A lone arginine stands out among the acidic and small side chains of the binding site on this target, an antibiotic biosynthesis monooxygenase from an Actinomycetes bacterium. The structures and binding effects described here all came from prediction, so they are plausible estimates rather than measurements.

Target: MWARVSTYQFPHENVDQTLDQFNEALGSLAEPGLKRAELLVDRQSGKGMTITVWESEDALQASVDAANRIRSGAADASGASILDVQHYELVRDEAY

Starting minibinder: SLLARHERAYEEAKTDPKGFSDAAYYLGLLRSPSVRERLRREAAESGSGLDIGELVDEMARALRRLADRVDDPEYAERMRRIVDRHVRRARAS

In silico complex, binder last:
Amino acid sequence: MWARVSTYQFPHENVDQTLDQFNEALGSLAEPGLKRAELLVDRQSGKGMTITVWESEDALQASVDAANRIRSGAADASGASILDVQHYELVRDEAY
Amino acid sequence: SLLARHERAYEEAKTDPKGFSDAAYYLGLLRSPSVRERLRREAAESGSGLDIGELVDEMARALRRLADRVDDPEYAERMRRIVDRHVRRARAS
């Protein structure tokens, strides 16, 4: 499996509204091969992170354009800054 | 503007399945009272009225038509589940 990890600076005001924007963005991804998504926040610093996990590298790459559009939409609507977007191979994926 | 982004996403979704997730995102935002209020204000500033219920129905119809045109049944099912969830939430709020 493969993952896209995106990091953000959320505005200090309206953190919950920002989280709502990113939740709607993640909840709207229809692209084939999406296995799960996480939204993380450190409320003290305003640092945010999204993680999307895809069944293959091909599925991850096919999702790039859709993910870019909705990420930009959520960031623009909330005032969040996109700090980094990287792709990783998921070498361990255990549920306990 | 937020209204312009909704209108653009809706228009693109009429013809291009690649626009589905983007348009679904904007449909999902219609569950928010603050988003609905902002859209009504922007429409009024341009001299037009906005029926949120009609917007929900029109966007949902366009997105369901995209799902009907997709050959991959798993992809089409995910598209329909997203639309159904977003419509239900927009109507419940």
């Amino acid at each position: 499996m493969w993952a896209r990890v995106s990091t953000y600076q959320f505005p200090h005001e309206n953190v919950d509204q920002t989280l709502d924007q990113f939740n709607e963005a993640l909840g709207s991804l229809a692209e084939p091969g999406l296995k799960r998504a996480e939204l993380l926040v450190d409320r003290q610093s305003g640092k945010g992170m999204t993680i999307t996990v895809w069944e293959s590298e091909d599925a991850l790459q096919a999702s790039v354009d859709a993910a870019n559009r909705i990420r930009s939409g959520a960031a623009d609507a909330s005032g969040a800054s996109i700090l980094d977007v990287q792709h990783y191979e998921l070498v361990r994926d255990e549920a306990y | 503007s937020l209204l312009a982004r909704h209108e653009r996403a809706y228009e693109e979704a009429k013809t291009d399945p690649k626009g589905f997730s983007d348009a679904a995102y904007y449909l999902g935002l219609l569950r928010s009272p603050s988003v609905r209020e902002r859209l009504r204000r922007e429409a009024a500033e341009s001299g037009s009225g906005l029926d949120i219920g009609e917007l929900v129905d029109e966007m949902a119809r366009a997105l369901r038509r995209l799902a009907d045109r997709v050959d991959d049944p798993e992809y089409a099912e995910r598209m329909r589940r997203i639309v159904d969830r977003h419509v239900r939430r927009a109507r419940a709020s």

That arginine, R69, lay on one target helix, beside a second carrying D20, E24 and S28 that ran into a loop from L29 to L34. The binder faced them mainly with helices 2 and 5. Each variant was made from, and compared with, the incumbent, the best design so far.

## Variant 1

With E12->A and R78->K, predicted binding was sharply reduced. Binder E12, on helix 1, had no stable contact, whereas R78, on helix 5, had rested against target A30 and L34 and hydrogen-bonded to the L34 backbone. Lysine kept the charge, yet no reliable complex emerged.

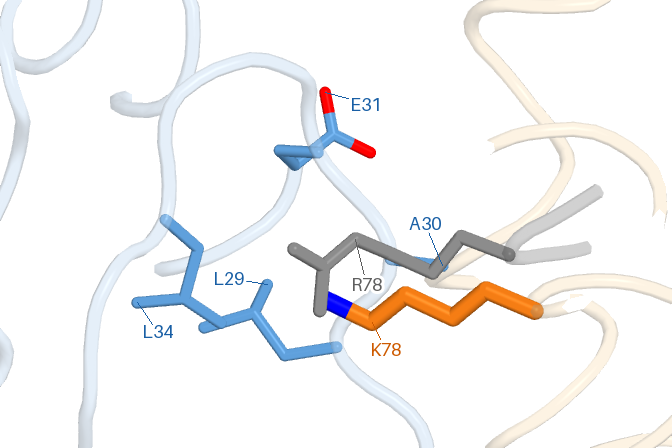
R78->K near target A30 and L34, with the old side chain gray, the new one orange and target residues blue. In every panel, a dashed line is a polar contact in that particular model; the discussion ignores those that don't recur across predictions.

## Variant 2

Y25->M with I82->R was computed to be highly unfavorable. Y25, on helix 2, had lain across target E24, A25, G73 and A74, while I82, on helix 5, covered target S28 and A30. Both snug contacts were disturbed together, and the binder's placement became uncertain.

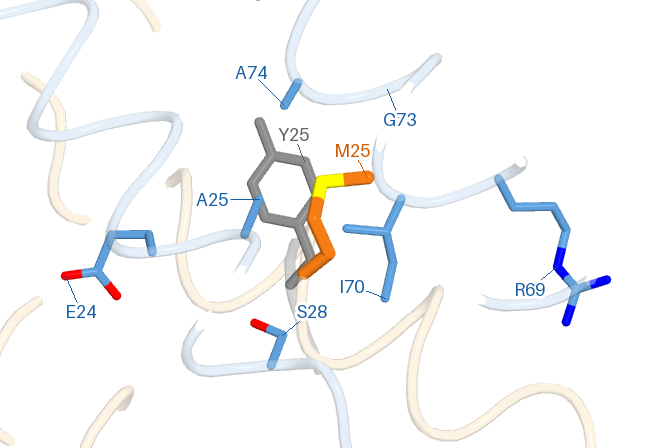
Y25->M near target E24, A25, G73 and A74.

## Variant 3

R78->S and H86->F made the modelled interaction much weaker. No dependable pose was found. Serine was probably too short to reach the target loop, and phenylalanine could not reproduce the hydrogen bond from H86, on helix 5, to target S28.

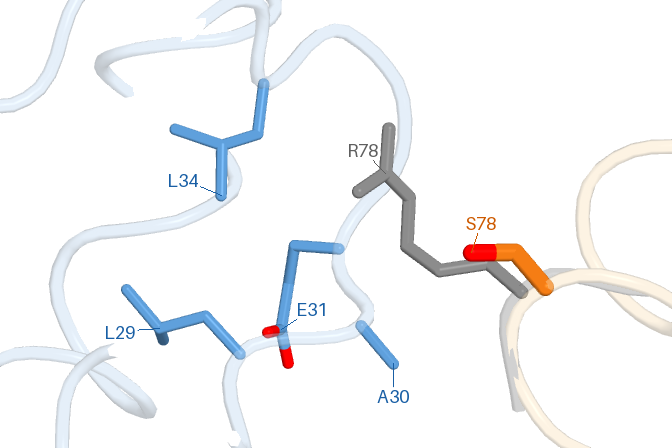
R78->S near target A30 and L34, with the variant laid onto the earlier design's pose.

## Variant 4

Y25->K with I82->T greatly reduced predicted binding. Again the model could not settle on a complex. A charge replaced the ring and threonine offered target S28 and A30 less nonpolar surface, so either could have been responsible.

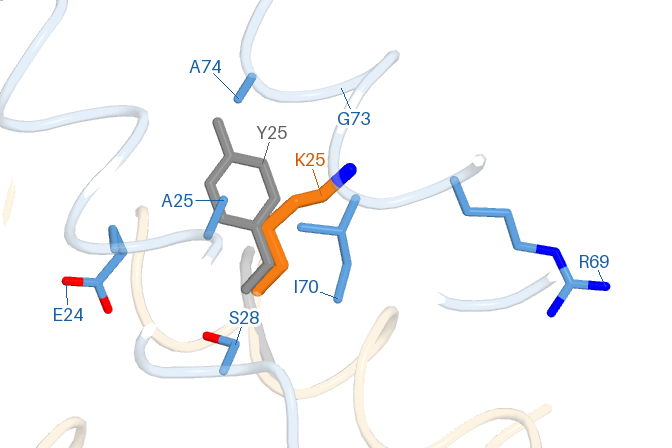
Y25->K near target E24, A25, G73 and A74.

## Variant 5

R5->K and E12->T, both on helix 1, left predicted binding essentially unchanged. The arginine had grazed target G73 and D76, and lysine only brushed D76. Position 12 made no lasting contact either way.

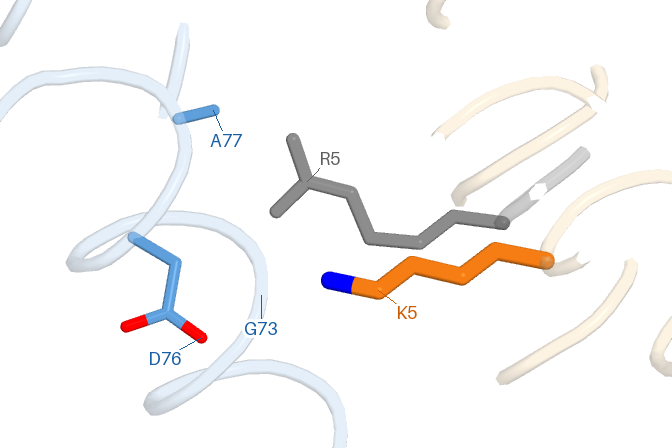
R5->K near target G73, D76 and A77.

## Variant 6

R5->K with Y25->F made the modelled interaction much stronger, and this became the incumbent. Phenylalanine gave up the hydrogen bond to target Q21 but kept the ring's packing and the backbone hydrogen bond to target S28. Binder K5 now formed a salt bridge with target D76, and binder S34 hydrogen-bonded to target Q17. A hydroxyl-free ring may have suited this largely nonpolar patch. Since R5->K had brought no gain in variant 5, I would lean toward Y25->F as the cause, though it was never tested alone.

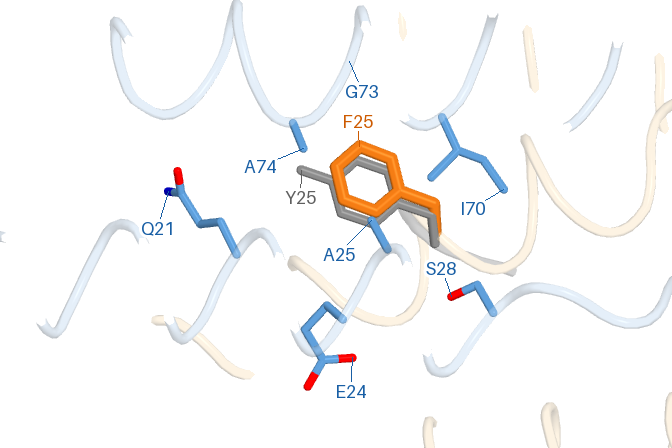
Y25->F near target Q21, E24, A25, G73 and A74.

## Variant 7

R31->H, on helix 2, improved predicted binding and was carried forward. The arginine had formed salt bridges with target D20 and E24; histidine hydrogen-bonded to D20 and still lay against E24. Binder R85 gained a salt bridge to E24, so the compact ring may have freed that carboxylate for another partner.

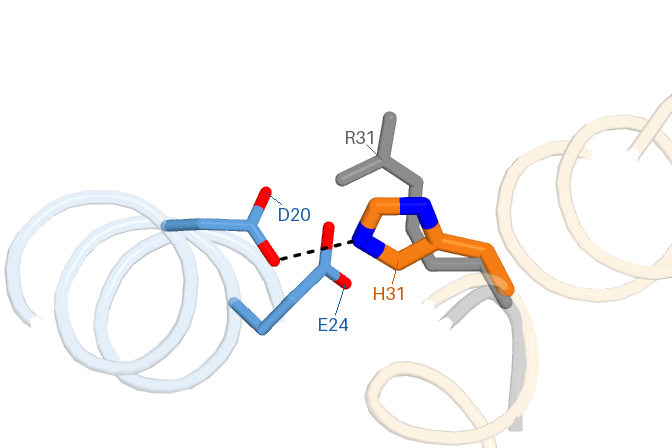
R31->H near target D20 and E24.

## Variant 8

S21->L with R38->M was computed to be strongly unfavorable. On helix 2, leucine traded serine's hydrogen bonds to target S28, A30 and E31 for packing against S28, L29, A66 and I70. Position 38, on helix 3, lost only a glancing contact with target A77. Binder K5, E12 and S34 also lost their polar contacts, suggesting that the bulkier leucine displaced the binder.

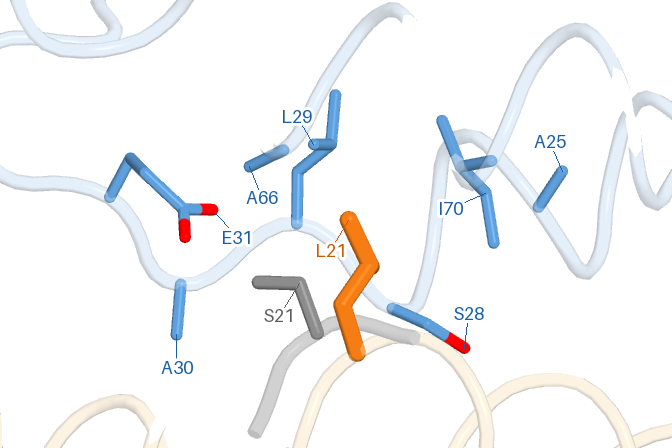
S21->L near target S28, L29, A66 and I70.

## Variant 9

D22->S, on helix 2, was computed to be about neutral. Serine still lay against target R69 without aspartate's salt bridge, so that charge pair appeared dispensable.

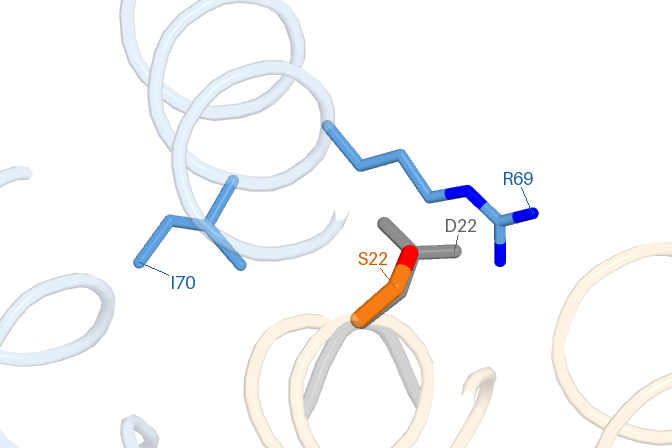
D22->S near target R69 and I70.

## Variant 10

After K18->E, also on helix 2, predicted binding was practically unchanged. Both side chains only skimmed target R69, presumably too distant for the charge reversal to matter.

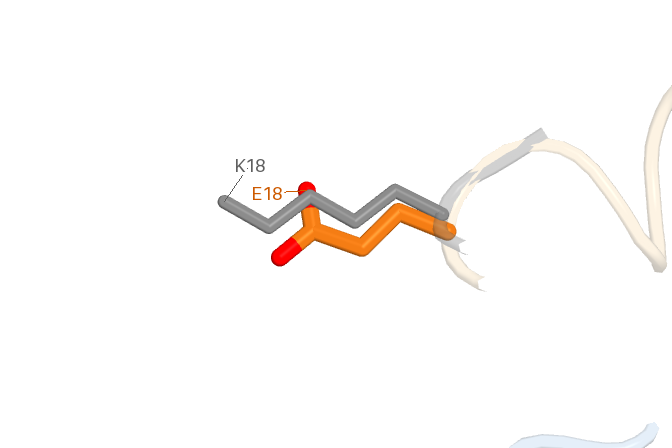
K18->E, with no target residue close enough to be drawn.

## Variant 11

With G28->N and M79->K, the modelled interaction got far weaker. Binder G28, on helix 2, and M79, on helix 5, had only grazed target E24 and A30, respectively. Such faint contacts did not explain why no credible pose remained; crowding or disturbed binder packing was possible.

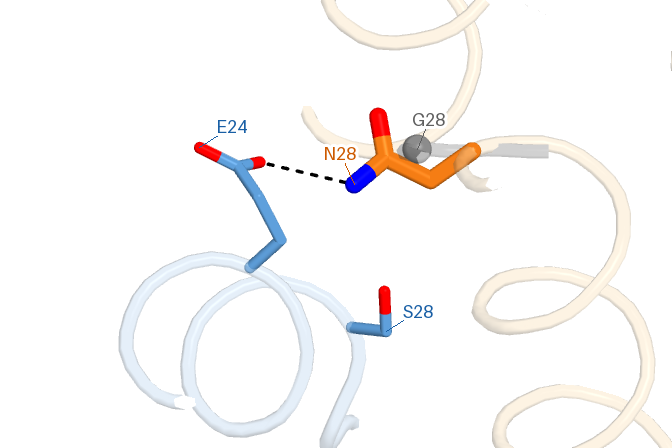
G28->N near target E24 and S28.

## Variant 12

D22->T with R85->Y reduced predicted binding. Threonine stayed against target R69 without a salt bridge, and tyrosine, on helix 5, lost arginine's bridge to target E24, although binder H86 gained a hydrogen bond there. Given the tolerance of D22->S, R85->Y seemed the likelier cause.

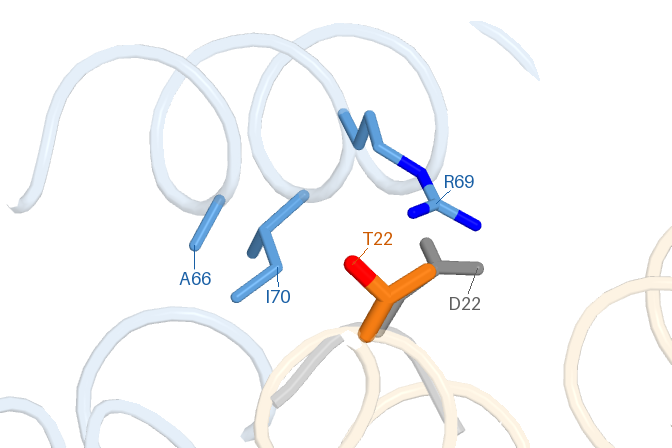
D22->T near target A66, R69 and I70.

## Variant 13

G19->E with V35->N was computed to be unfavorable. The glutamate, on helix 2, turned a marginal contact with target R69 into a salt bridge, while position 35, on helix 3, remained at the fringe of target Q21. These contacts did not account for the decline.

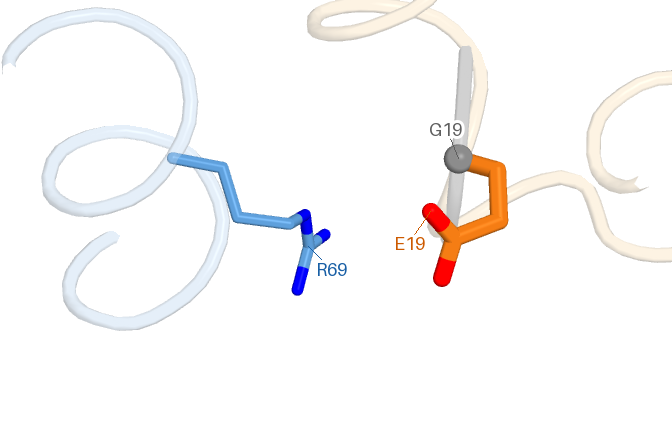
G19->E near target R69.

## Variant 14

Predicted binding fell steeply with E12->K and R78->L. In this incumbent E12 formed a salt bridge with target R69, so lysine brought like charges together. Leucine still touched target A30 but could not hydrogen-bond to the L34 backbone. Both plausibly hurt.

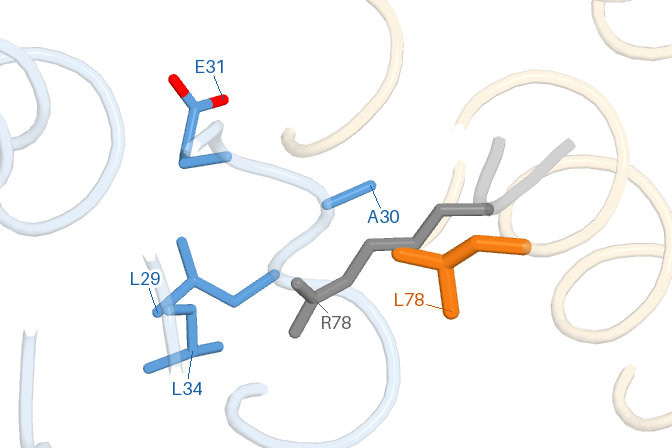
R78->L near target A30 and L34.

## Variant 15

L29->T and R78->I weakened the modelled interaction greatly. On helix 2, threonine scarcely reached target Q21 and E24, which leucine had covered, and isoleucine lost hold of the target loop. New contacts from binder F25 and Y75 apparently could not compensate.

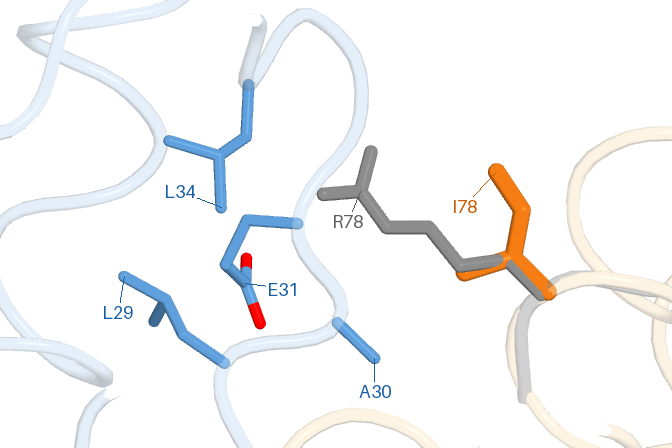
R78->I near target A30 and L34.

## Variant 16

D22->T alone left predicted binding about the same. A hydrogen bond replaced the salt bridge to target R69, strengthening the case against R85->Y in variant 12. Binder R78 also lost its bond to the target L34 backbone, so that particular bond appeared not to be essential.

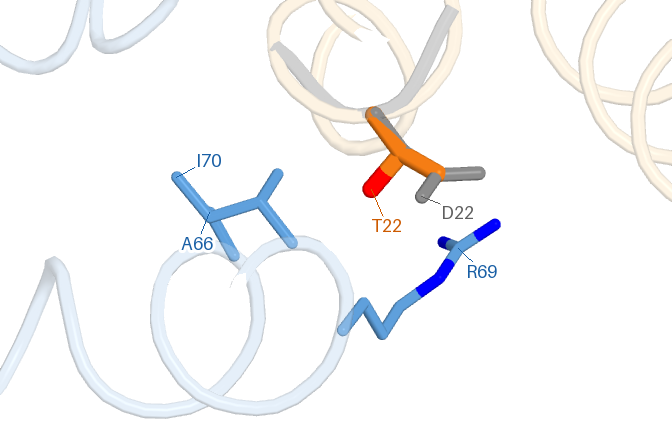
D22->T near target R69 and I70.

## Variant 17

R78->P by itself was computed to be very unfavorable. The contacts with target A30 and L34 disappeared. Proline may also have distorted helix 5, so the loss need not have reflected those contacts alone.

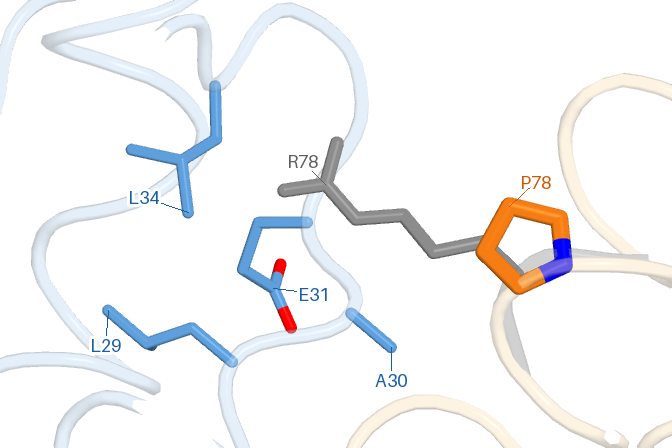
R78->P near target A30 and L34.

## Variant 18

S21->A with H86->K improved predicted binding, giving a new incumbent. Alanine surrendered serine's hydrogen bonds and touched the target only lightly. Lysine kept the hydrogen bond to target S28, packed against it, and engaged target E24 through both a salt bridge and a backbone hydrogen bond. Binder R85 switched from E24 to the target G27 backbone. The lysine offered the clearer explanation, but neither mutation was isolated.

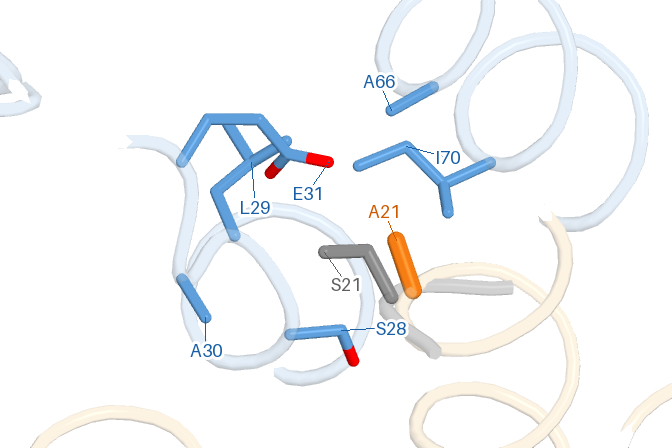
S21->A near target S28, E31, A66 and I70.

## Variant 19

With E12->A and F25->M, the modelled interaction got markedly weaker. Methionine retained much of the ring's packing and reached target I70, but left E24. Target R69 lost its salt bridges to both binder E12 and D22. Either the missing ring or the missing charge pairs could have been responsible.

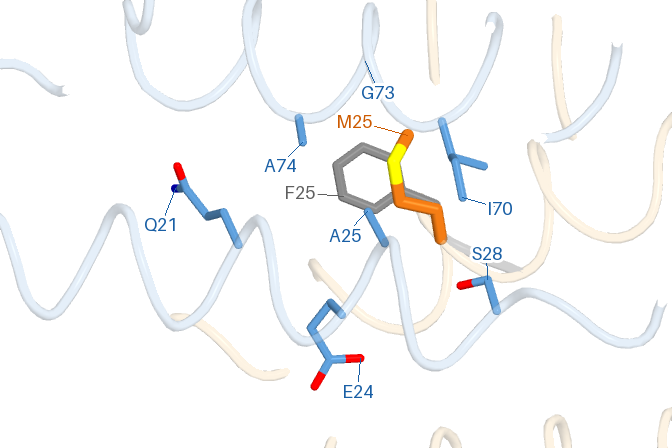
F25->M near target E24, A25, I70, G73 and A74.

## What the predictions favor

The best design was variant 18, carrying R5->K, S21->A, Y25->F, R31->H and H86->K. Its interface was confidently modelled, and its predicted binding was much improved over the start.

Final design: SLLAKHERAYEEAKTDPKGFADAAFYLGLLHSPSVRERLRREAAESGSGLDIGELVDEMARALRRLADRVDDPEYAERMRRIVDRKVRRARAS

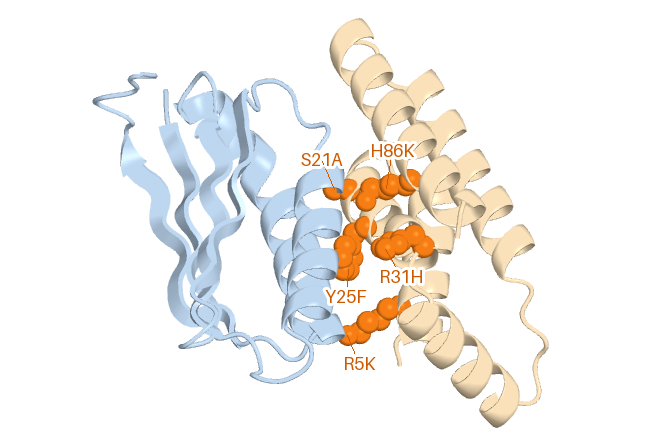
The final complex, with the target pale blue, the binder pale orange and side chains that differ from the start as orange spheres.

The predictions favored an aromatic ring at binder position 25, apparently best as phenylalanine, over target A25, G73 and A74. Along the target's S28 to P32 stretch, they favored packing from binder F20, Y75 and I82, together with R78, which ended up bonded to the target E31 backbone. Every variant replacing that arginine fared much worse, though only proline was tried alone.

Target D20 and E24 were best served by binder H31 and the basic K86 and R89, with R85 nearby and L29 supplying packing. Binder K5 paired with target D76, and E12 with target R69, while position 22 tolerated small polar residues.

The features to avoid, mostly inferred from paired mutations, were bulk at binder positions 21 and 28, a flexible chain in place of the ring at 25, positive charge at 12 and tyrosine at 85. An added salt bridge was no guarantee of better predicted binding.